Mutating a minibinder against a Fundicoccus ignavus FeS cluster biogenesis protein

The target is an FeS cluster biogenesis domain-containing protein from Fundicoccus ignavus, or possibly one domain of it. Its site consists mainly of a hydrophobic helical patch and the loops around it, which offer backbone groups and a few charged side chains.

Target sequence: MMELTFTEAAVSALSERHAVNQLSLFYDAGTEVCACANSGVFRLIANDNNDPYDTIIDTNLGQVKAQGWAMIYLDAHNVIDYSSDRHSFVLKSERGFLNLNLSLKVLPNETVASK

Starting minibinder, 79 residues: SLSREEVVERILRLIEEFMERAESEEEYEVAKFLYRRLRETGDVEEVLRLLERFIPYLGPKDRKFLREFRERVEEIVRQ

Folding the sequences together gives this model.
């Protein structure tokens, strides 16, 4: 079973962005590729009610939705951290950095208050 | 017995076979990832560890397919 953990810095950064609910770890295969090109990238999505996901990862922030086939790109012990120097989330594992610029997309959760 | 380079090369050809047999974009992308990773690192044991961890996330058909792949990799390694 693979594990995914958010550091305190990542939790704080997500909380500041109101992005701790309905989290998905989405692998965006997004480009047409030849055998010589990179496949895709992981992204974090908050307030994600879309349904391309067929697996669940248990984390210290609760259940995070994911795509089962994309788990090949993770390791046994994965960590999402936030880098103040880079101003970005990072995804890392026992092998090192898997993604140095893990983007966060926060979807609308409900009708926003009148500004 | 085979040298490490010969083992890696045989496994790379096996992955190419699996890319041709892929029935979904997901299967193809997984095979492509394993190919690039093995070509870049030469680390056969990593390929086996990734497969063992990954296979349980798949449906029954894909699990059977990738278990076949793993068994064939193991056979090559024993040579």
């Amino acid at each position: 079973m693979m594990e995914l953990t958010f550091t305190e810095a990542a939790v704080s950064a997500l909380s500041e962005r109101h992005a701790v609910n309905q989290l998905s770890l989405f692998y965006d295969a997004g480009t047409e590729v030849c055998a010589c090109a990179n496949s895709g990238v992981f992204r974090l999505i908050a307030n994600d009610n879309n349904d391309p996901y067929d697996t669940i990862i248990d984390t210290n922030l609760g259940q995070v939705k994911a795509q089962g086939w994309a788990m090949i790109y993770l390791d046994a012990h994965n960590v999402i951290d936030y880098s103040s120097d880079r101003h970005s989330f990072v995804l890392k594992s026992e092998r090192g950095f898997l993604n140095l610029n893990l983007s966060l997309k926060v979807l609308p959760n409900e009708t926003v208050a009148s500004k | 017995s085979l040298s490490r380079e010969e083992v890696v090369e045989r496994i790379l050809r096996l992955i190419e076979e699996f890319m041709e047999r892929a029935e979904s974009e997901e299967e193809y992308e997984v095979a492509k990832f394993l190919y690039r990773r093995l070509r870049e690192t030469g680390d056969v044991e990593e390929v086996l560890r990734l497969l063992e961890r990954f296979i349980p996330y798949l449906g029954p058909k894909d699990r059977k397919f990738l278990r076949e792949f793993r068994e064939r990799v193991e056979e090559i390694v024993r040579q």

Every structure and binding effect described here is a computational prediction, not a measurement. At the start, the binder's second and third helices lay Val30, Phe33, Leu34, Phe54, Tyr57 and Leu58 over target Trp69, Met71, Ile72 and Tyr73. Around them, binder Glu29 and Arg36 hydrogen-bond to the target loop running through Ala35 to Ser39, while binder Glu46 and Arg53 pair with target Arg95 and Asp75, respectively. Each variant is built on and compared with the best design so far, called the working design.

1. The E25R variant's affinity for the target is estimated to be far higher than that of the starting design. Glu25, in the binder's second helix, has no lasting contact with the target. Arginine there hydrogen-bonds to the backbone of target Ala29, Gly30 and Glu32 and rests against Val33. Its guanidinium group can donate hydrogen bonds to loop carbonyls, which glutamate cannot, and that likely outweighs the loss of binder Arg36's bond to target Cys36 and binder Tyr57's contact with target Gly68. E25R enters the working design.

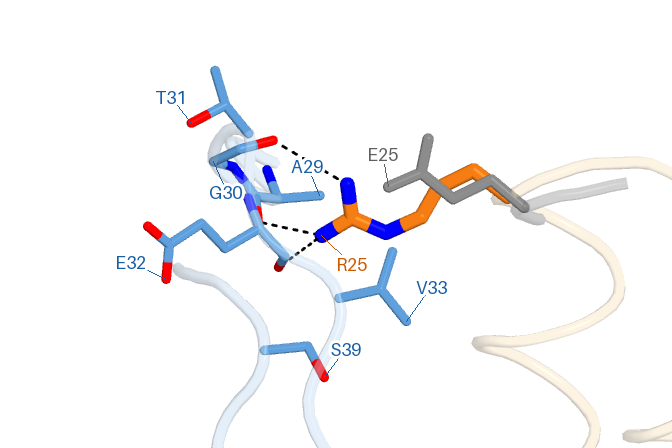
E25R is shown with the old side chain in gray, the new one in orange, and target residues including Ala29, Gly30, Glu32 and Val33 in blue. In every panel, a dashed line is a polar contact in that particular model; the text counts only contacts that most of the models share.

2. When E29D/R53Q is modeled, the complex is strongly destabilized. In the working design, binder Glu29 (second helix) hydrogen-bonds to target Ser39 and touches Trp69, while binder Arg53 (third helix) lies against target Asp75 and Ala76. The variant cannot be placed reliably on the target. Shorter reach or the lost positive charge could be responsible, but the two mutations cannot be separated, and neither is kept.

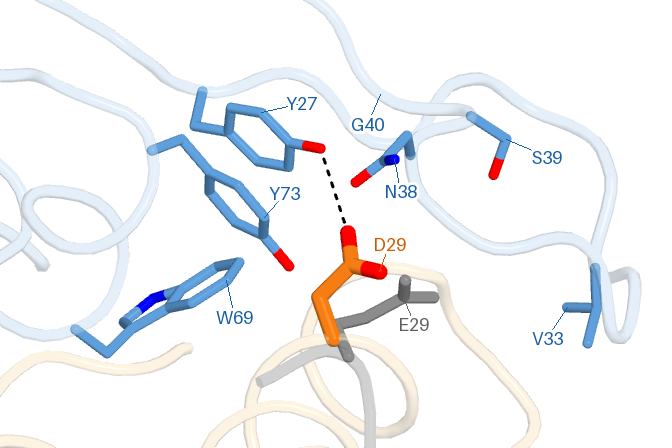
E29D is shown with target residues including Asn38, Ser39, Trp69 and Tyr73.

3. F54Y is predicted to leave the binder holding the target much less tightly. Phe54, in the binder's third helix, sits against target Trp69, Met71 and Ile72. Tyrosine trades Trp69 for target Met2 and hydrogen-bonds to the backbone of Met71, Leu74 and Asp75, while binder Glu29 gains a backbone hydrogen bond with target Tyr73. The new bonds plausibly fail to repay the cost of burying a hydroxyl and leaving the tryptophan. Phe54 stays.

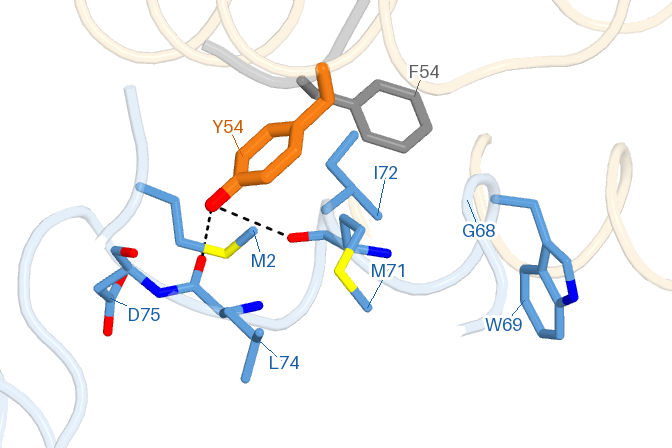
F54Y appears among target Met2, Trp69, Met71, Ile72, Leu74 and Asp75.

4. Carrying R53A/L58H, the binder is expected to bind far worse than the working design. Alanine removes the side chain that meets target Asp75 and Ala76, and histidine puts a polar ring in place of a binder loop leucine that touches target Trp69. Either could cost packing, but no dependable bound arrangement emerges to check this against. Both are dropped.

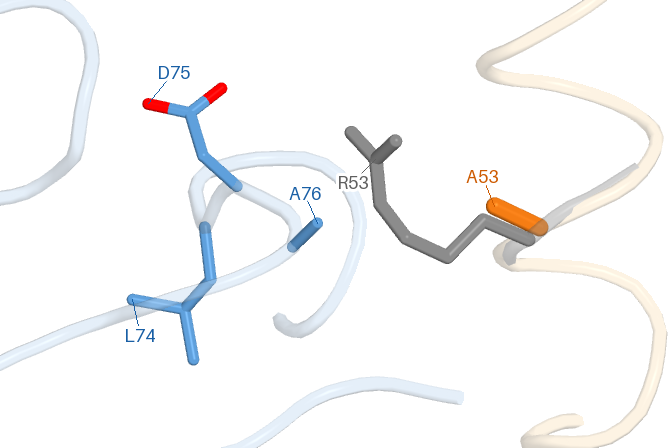
R53A is overlaid on the earlier design's pose, beside target Leu74, Asp75 and Ala76.

5. The P56N variant's estimated affinity is far below that of the working design. Pro56, in the binder's third helix, makes no consistent target contact, and the variant's position on the target is uncertain, so contacts do not explain the loss. Proline restricts the backbone and may help set the local shape between binder Phe54 and Tyr57. It is retained.

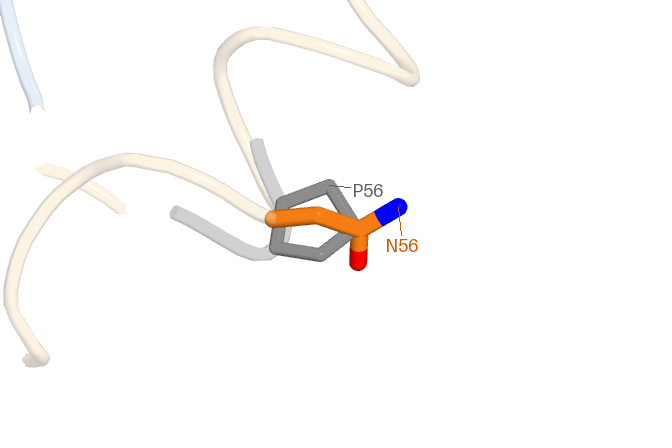
P56N is overlaid on the earlier design's pose, with no target residue near enough to draw.

6. Modeling Y28R/F54M gives a greatly destabilized complex. Binder Tyr28, in the second helix, leans on target Val33, whereas arginine finds no regular partner. Binder Met54 keeps phenylalanine's contacts with target Trp69 and Ile72 but misses Met71. Packing thins at both positions, which may explain the drop even though binder Arg37 now touches target Arg95 and binder Leu58 touches target Gly68. The working design is unchanged.

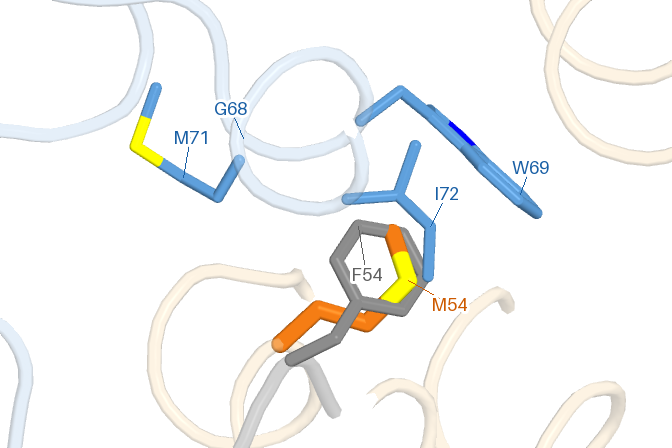
F54M is drawn with target Gly68, Trp69, Met71 and Ile72.

7. By prediction, E29M/F54L leaves the binder attached about as tightly as before. Binder Met29 gives up glutamate's hydrogen bond to target Ser39, keeps Trp69 and adds Ala29. Binder Leu54 meets target Trp69, Met71 and Ile72 just as phenylalanine does, and binder Leu50 and Leu58 pick up target Ile72 and Gly68, respectively. This suggests that nonpolar coverage matters more at position 54 than an aromatic ring, although the mutations could be offsetting each other. Neither is adopted.

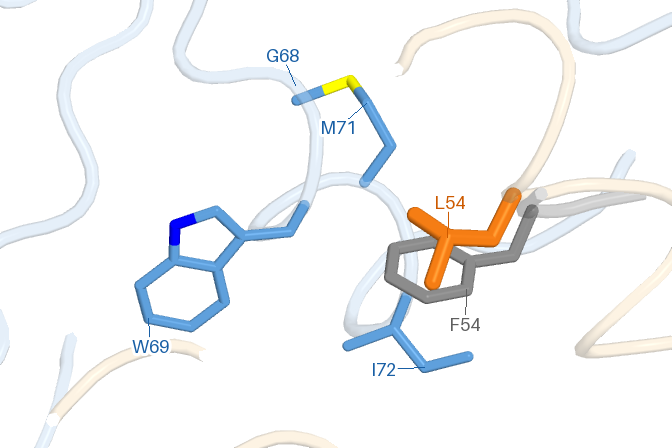
F54L is drawn with target Gly68, Trp69, Met71 and Ile72.

8. With K32E, the binder is computed to bind far worse than the working design. Lys32, in the binder's second helix, hydrogen-bonds to target Ser39 and the backbone of Cys34, and lies along Ala35. Glutamate holds none of these contacts, presumably because a carboxylate cannot replace lysine as a donor to the loop's oxygens. A new salt bridge between binder Arg37 and target Asp75 does not rescue the variant, and Lys32 stays.

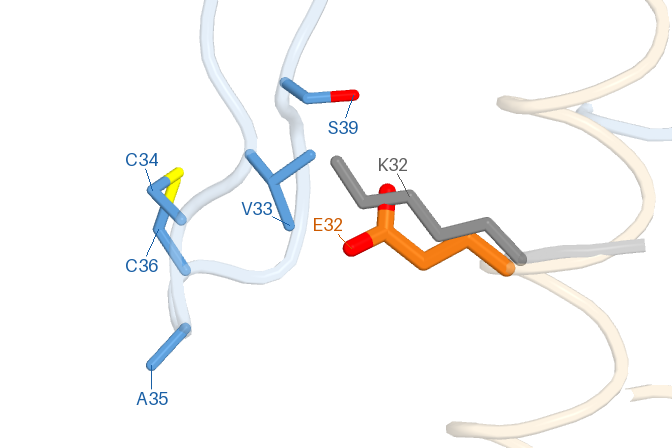
K32E is shown beside target Val33, Cys34, Ala35, Cys36 and Ser39.

9. The F33Y/L50R variant's affinity is estimated to be higher than that of the working design. In the binder's second helix, Tyr33 preserves phenylalanine's packing against target Ile72 and Tyr73 and adds a hydrogen bond to Arg95. In its third helix, Leu50 only grazes target Ile72, whereas Arg50 lies against it, hydrogen-bonds to the backbone of target Ile72 and Leu74, and forms a salt bridge with Asp75. Binder Leu34 and Arg37 also gain contact with target Ile72 and Arg95, respectively. These additions apparently outweigh the like charges now close together: binder Arg50 with target Arg95, and binder Glu46 with target Asp75. Both mutations join E25R, and neither can be credited alone.

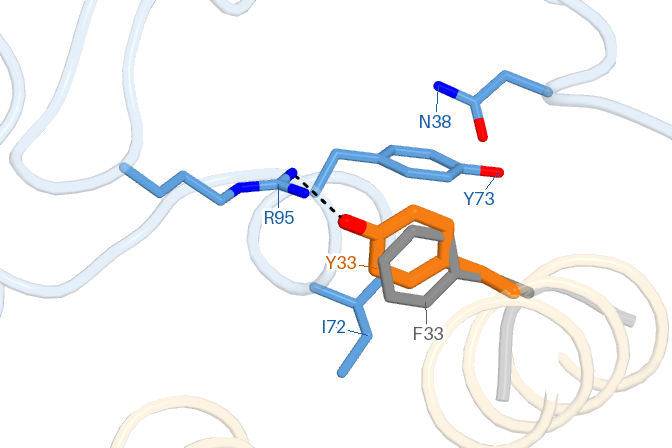
F33Y is shown with target Asn38, Ile72, Tyr73 and Arg95.

10. When K32E/P56N is modeled, the complex is destabilized. Binder Lys32 now bonds to the backbone of target Cys34 and Ala37 and touches Ala35, while glutamate merely rests on Ala37. Binder position 56 stays out of contact with either side chain, and binder Leu58 gains target Gly68. Losing the donor is again a reasonable explanation, though contacts do not show why the pair costs less than either mutation does alone on the previous working design. Neither is kept.

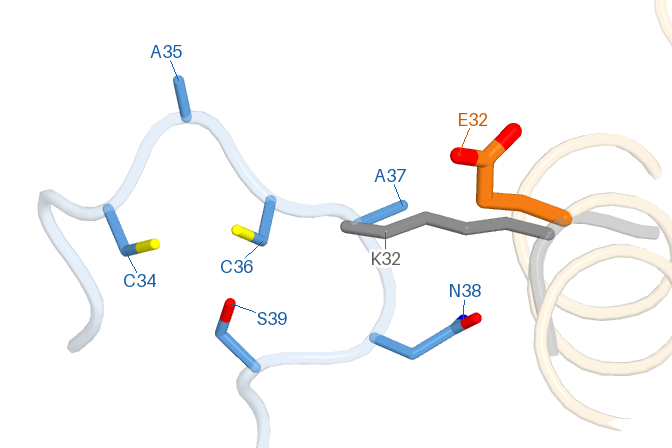
K32E appears alongside the target loop from Cys34 to Ser39.

11. V30Y/Y57E is expected to loosen binding greatly. Binder Val30 (second helix) sits on target Ile72, and binder Tyr57 (third helix) covers target Met2, Thr55 and Met71. The variant yields no trustworthy complex. Tyrosine may be too bulky for the valine's space, and glutamate may suit the methionine-rich surface poorly. Both are discarded.

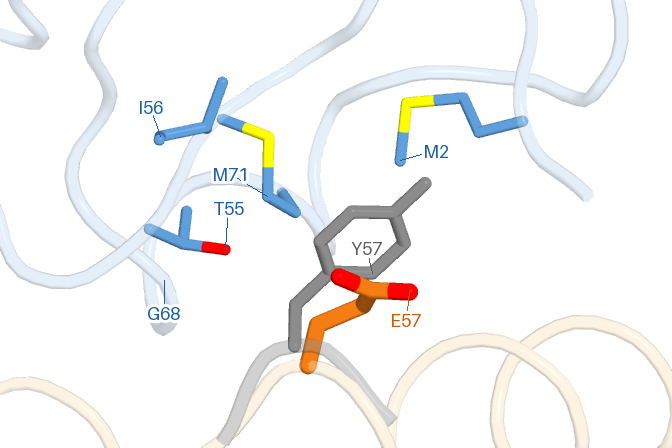
Y57E is overlaid on the earlier design's pose, near target Met2, Thr55, Ile56, Gly68 and Met71.

12. Carrying P56N alone, the current working design is predicted to bind far worse. As in variant 5, binder Pro56 has no stable target partner and the asparagine version cannot be positioned with confidence. The same result on two backgrounds supports an indirect, structural role for the proline, which stays.

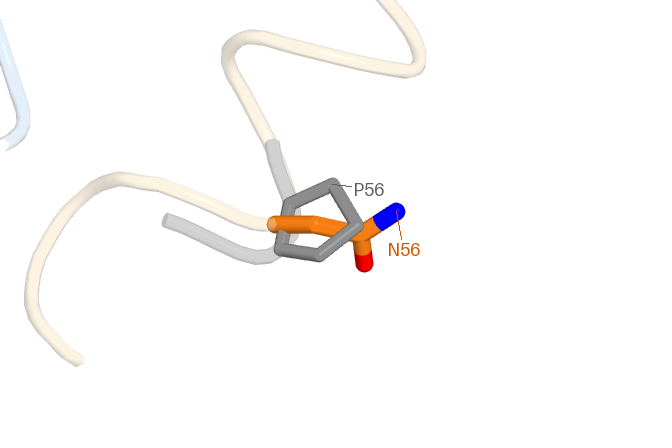
P56N is superimposed on the earlier design's pose, with no target residue within drawing range.

13. Estimated affinity for the L34V/R53M variant is much lower than for the working design. Binder Leu34, in the second helix, presses against target Ile72, which the shorter valine hardly reaches. Binder Met53 keeps arginine's contact with target Ala76 and adds Asp75, but brings no positive charge to that acidic neighborhood. Looser packing, lost charge or both could account for the drop, and the pair is rejected.

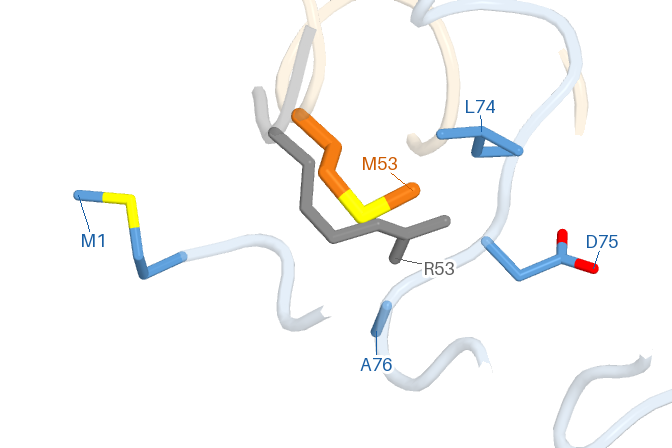
R53M is shown with target Met1, Leu74, Asp75 and Ala76.

14. In the model, R37W destabilizes the complex. Binder Arg37, in the second helix, lies against target Arg95 despite their shared charge. Tryptophan keeps that contact, and binder Glu46 gains packing and a salt bridge with the same arginine. However, binder Tyr33 loses its hydrogen bond to target Arg95, and binder Arg49 brings another positive charge close. Removing one apparent repulsion seems to disturb the surrounding network, so Arg37 remains.

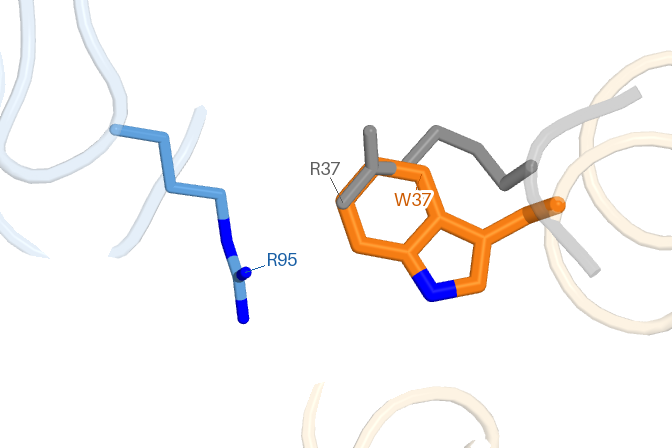
R37W is drawn next to target Arg95.

15. Y28W probably leaves binding about as tight as it is, according to the computation. Binder Tyr28 only brushes target Ala35 in this working design, while the larger tryptophan spreads over target Val33, Cys34 and Ala35. The added contact brings no clear benefit, perhaps because packing against this stretch of loop is worth little. The mutation is not carried forward.

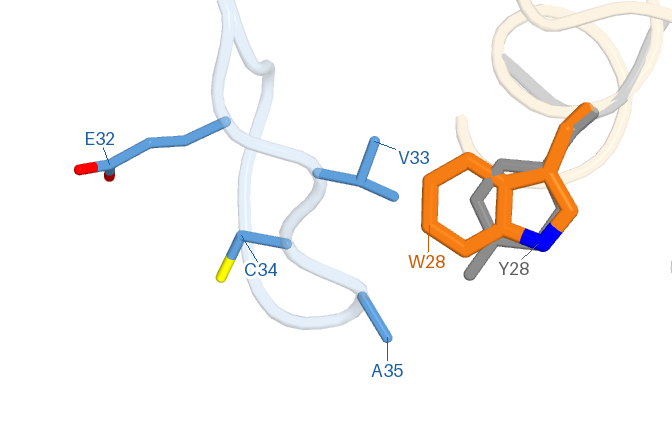
Y28W is shown with target Glu32, Val33, Cys34 and Ala35.

16. Carrying E26P, the binder is predicted to bind much like the working design. Glutamate and proline at this second-helix position both touch target Trp69, which suggests that the contact does not need a charge. Binder Arg36 adds a hydrogen bond to target Asn38, and binder Arg53 reaches target Met2 and Asp75, with no evident net effect. Glu26 stays.

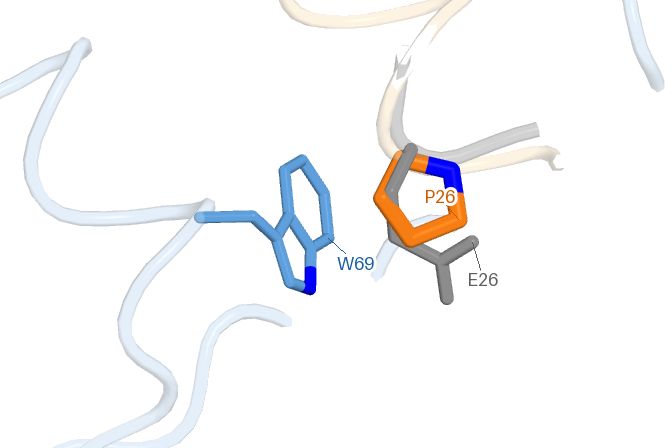
E26P is drawn beside target Trp69.

17. The V30I variant's affinity is estimated to be close to that of the working design. Isoleucine retains valine's contact with target Ile72 and extends to Trp69, which binder Leu58 also touches in this variant. There seems to be room for one more carbon but little reward for it, and Val30 is kept.

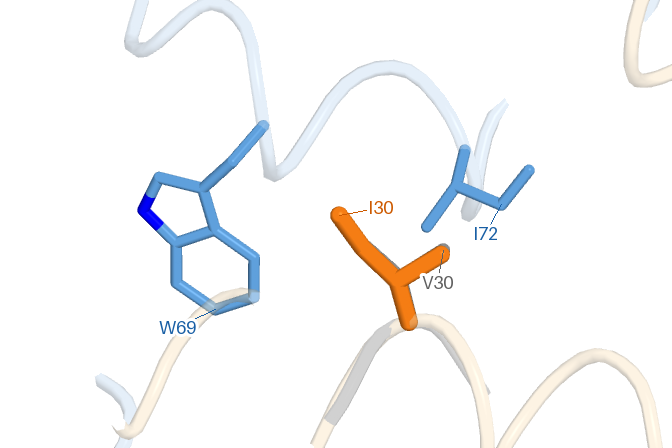
V30I is shown with target Trp69 and Ile72.

18. When E26L/R37Q is modeled, the complex is severely destabilized. Binder Leu26 touches target Trp69 as glutamate does, but binder Gln37 loses arginine's contact with target Arg95. Further away, binder Lys32 lets go of target Cys34 and Ala35, and binder Leu34 leaves target Ile72, while binder Tyr57 gains target Gly68. The spread of changes suggests a shift across the interface, which either mutation could cause. Neither is adopted.

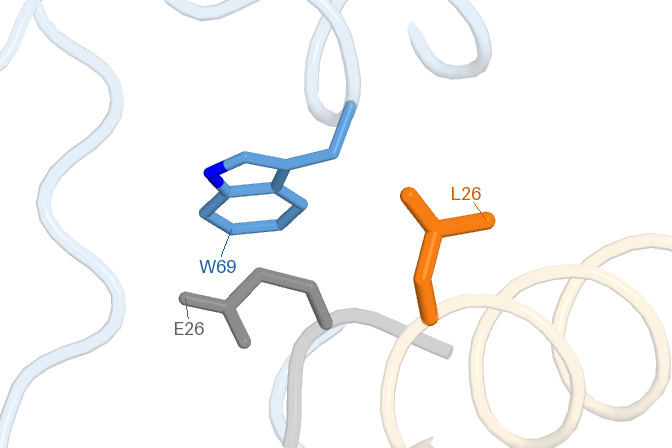
E26L is drawn beside target Trp69.

The best design overall is E25R/F33Y/L50R, from variant 9. It is predicted to bind far better than the starting design, and its interface is modeled with confidence.

Final sequence: SLSREEVVERILRLIEEFMERAESREEYEVAKYLYRRLRETGDVEEVLRRLERFIPYLGPKDRKFLREFRERVEEIVRQ

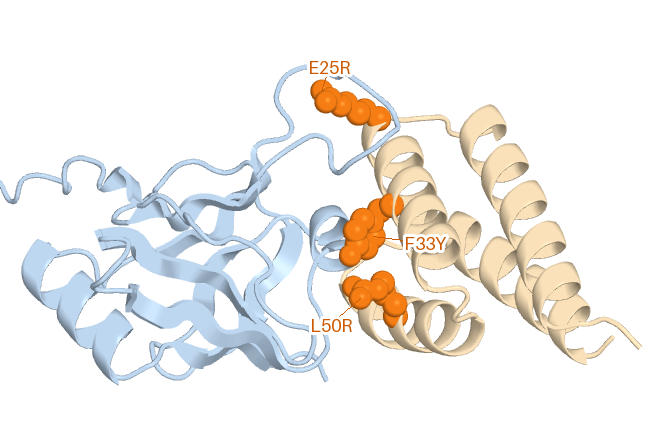
The whole final complex is shown with the target in pale blue, the binder in pale orange, and the side chains that differ from the start as orange spheres.

The predictions favor a binder that covers target Trp69, Met71, Ile72 and Tyr73 with well-fitted hydrophobic surface, supplied here by binder Val30, Tyr33, Leu34, Phe54 and Tyr57. Isoleucine is tolerated at position 30, as is leucine at 54 alongside E29M, but tyrosine at 54 is strongly disfavored.

Around that center, they favor long hydrogen-bond donors. Binder Arg25 and Lys32 have the clearest support and, with Arg36, engage the target backbone between Ala29 and Ala37. Binder Tyr33 and Arg50 help as a pair, linking to target Arg95, Asp75 and nearby backbone, and binder Arg37 fares better than tryptophan despite its like-charged neighbor.

On the binder, the predictions argue against glutamate at 25 or 32 and against swapping Pro56 for asparagine. Every variant that replaces Arg53 also does poorly, though always with a second mutation present. Extra packing at positions 28 and 30 brings no clear predicted gain, so the pattern to aim for is an intact hydrophobic center with donors reaching the target's loops on either side.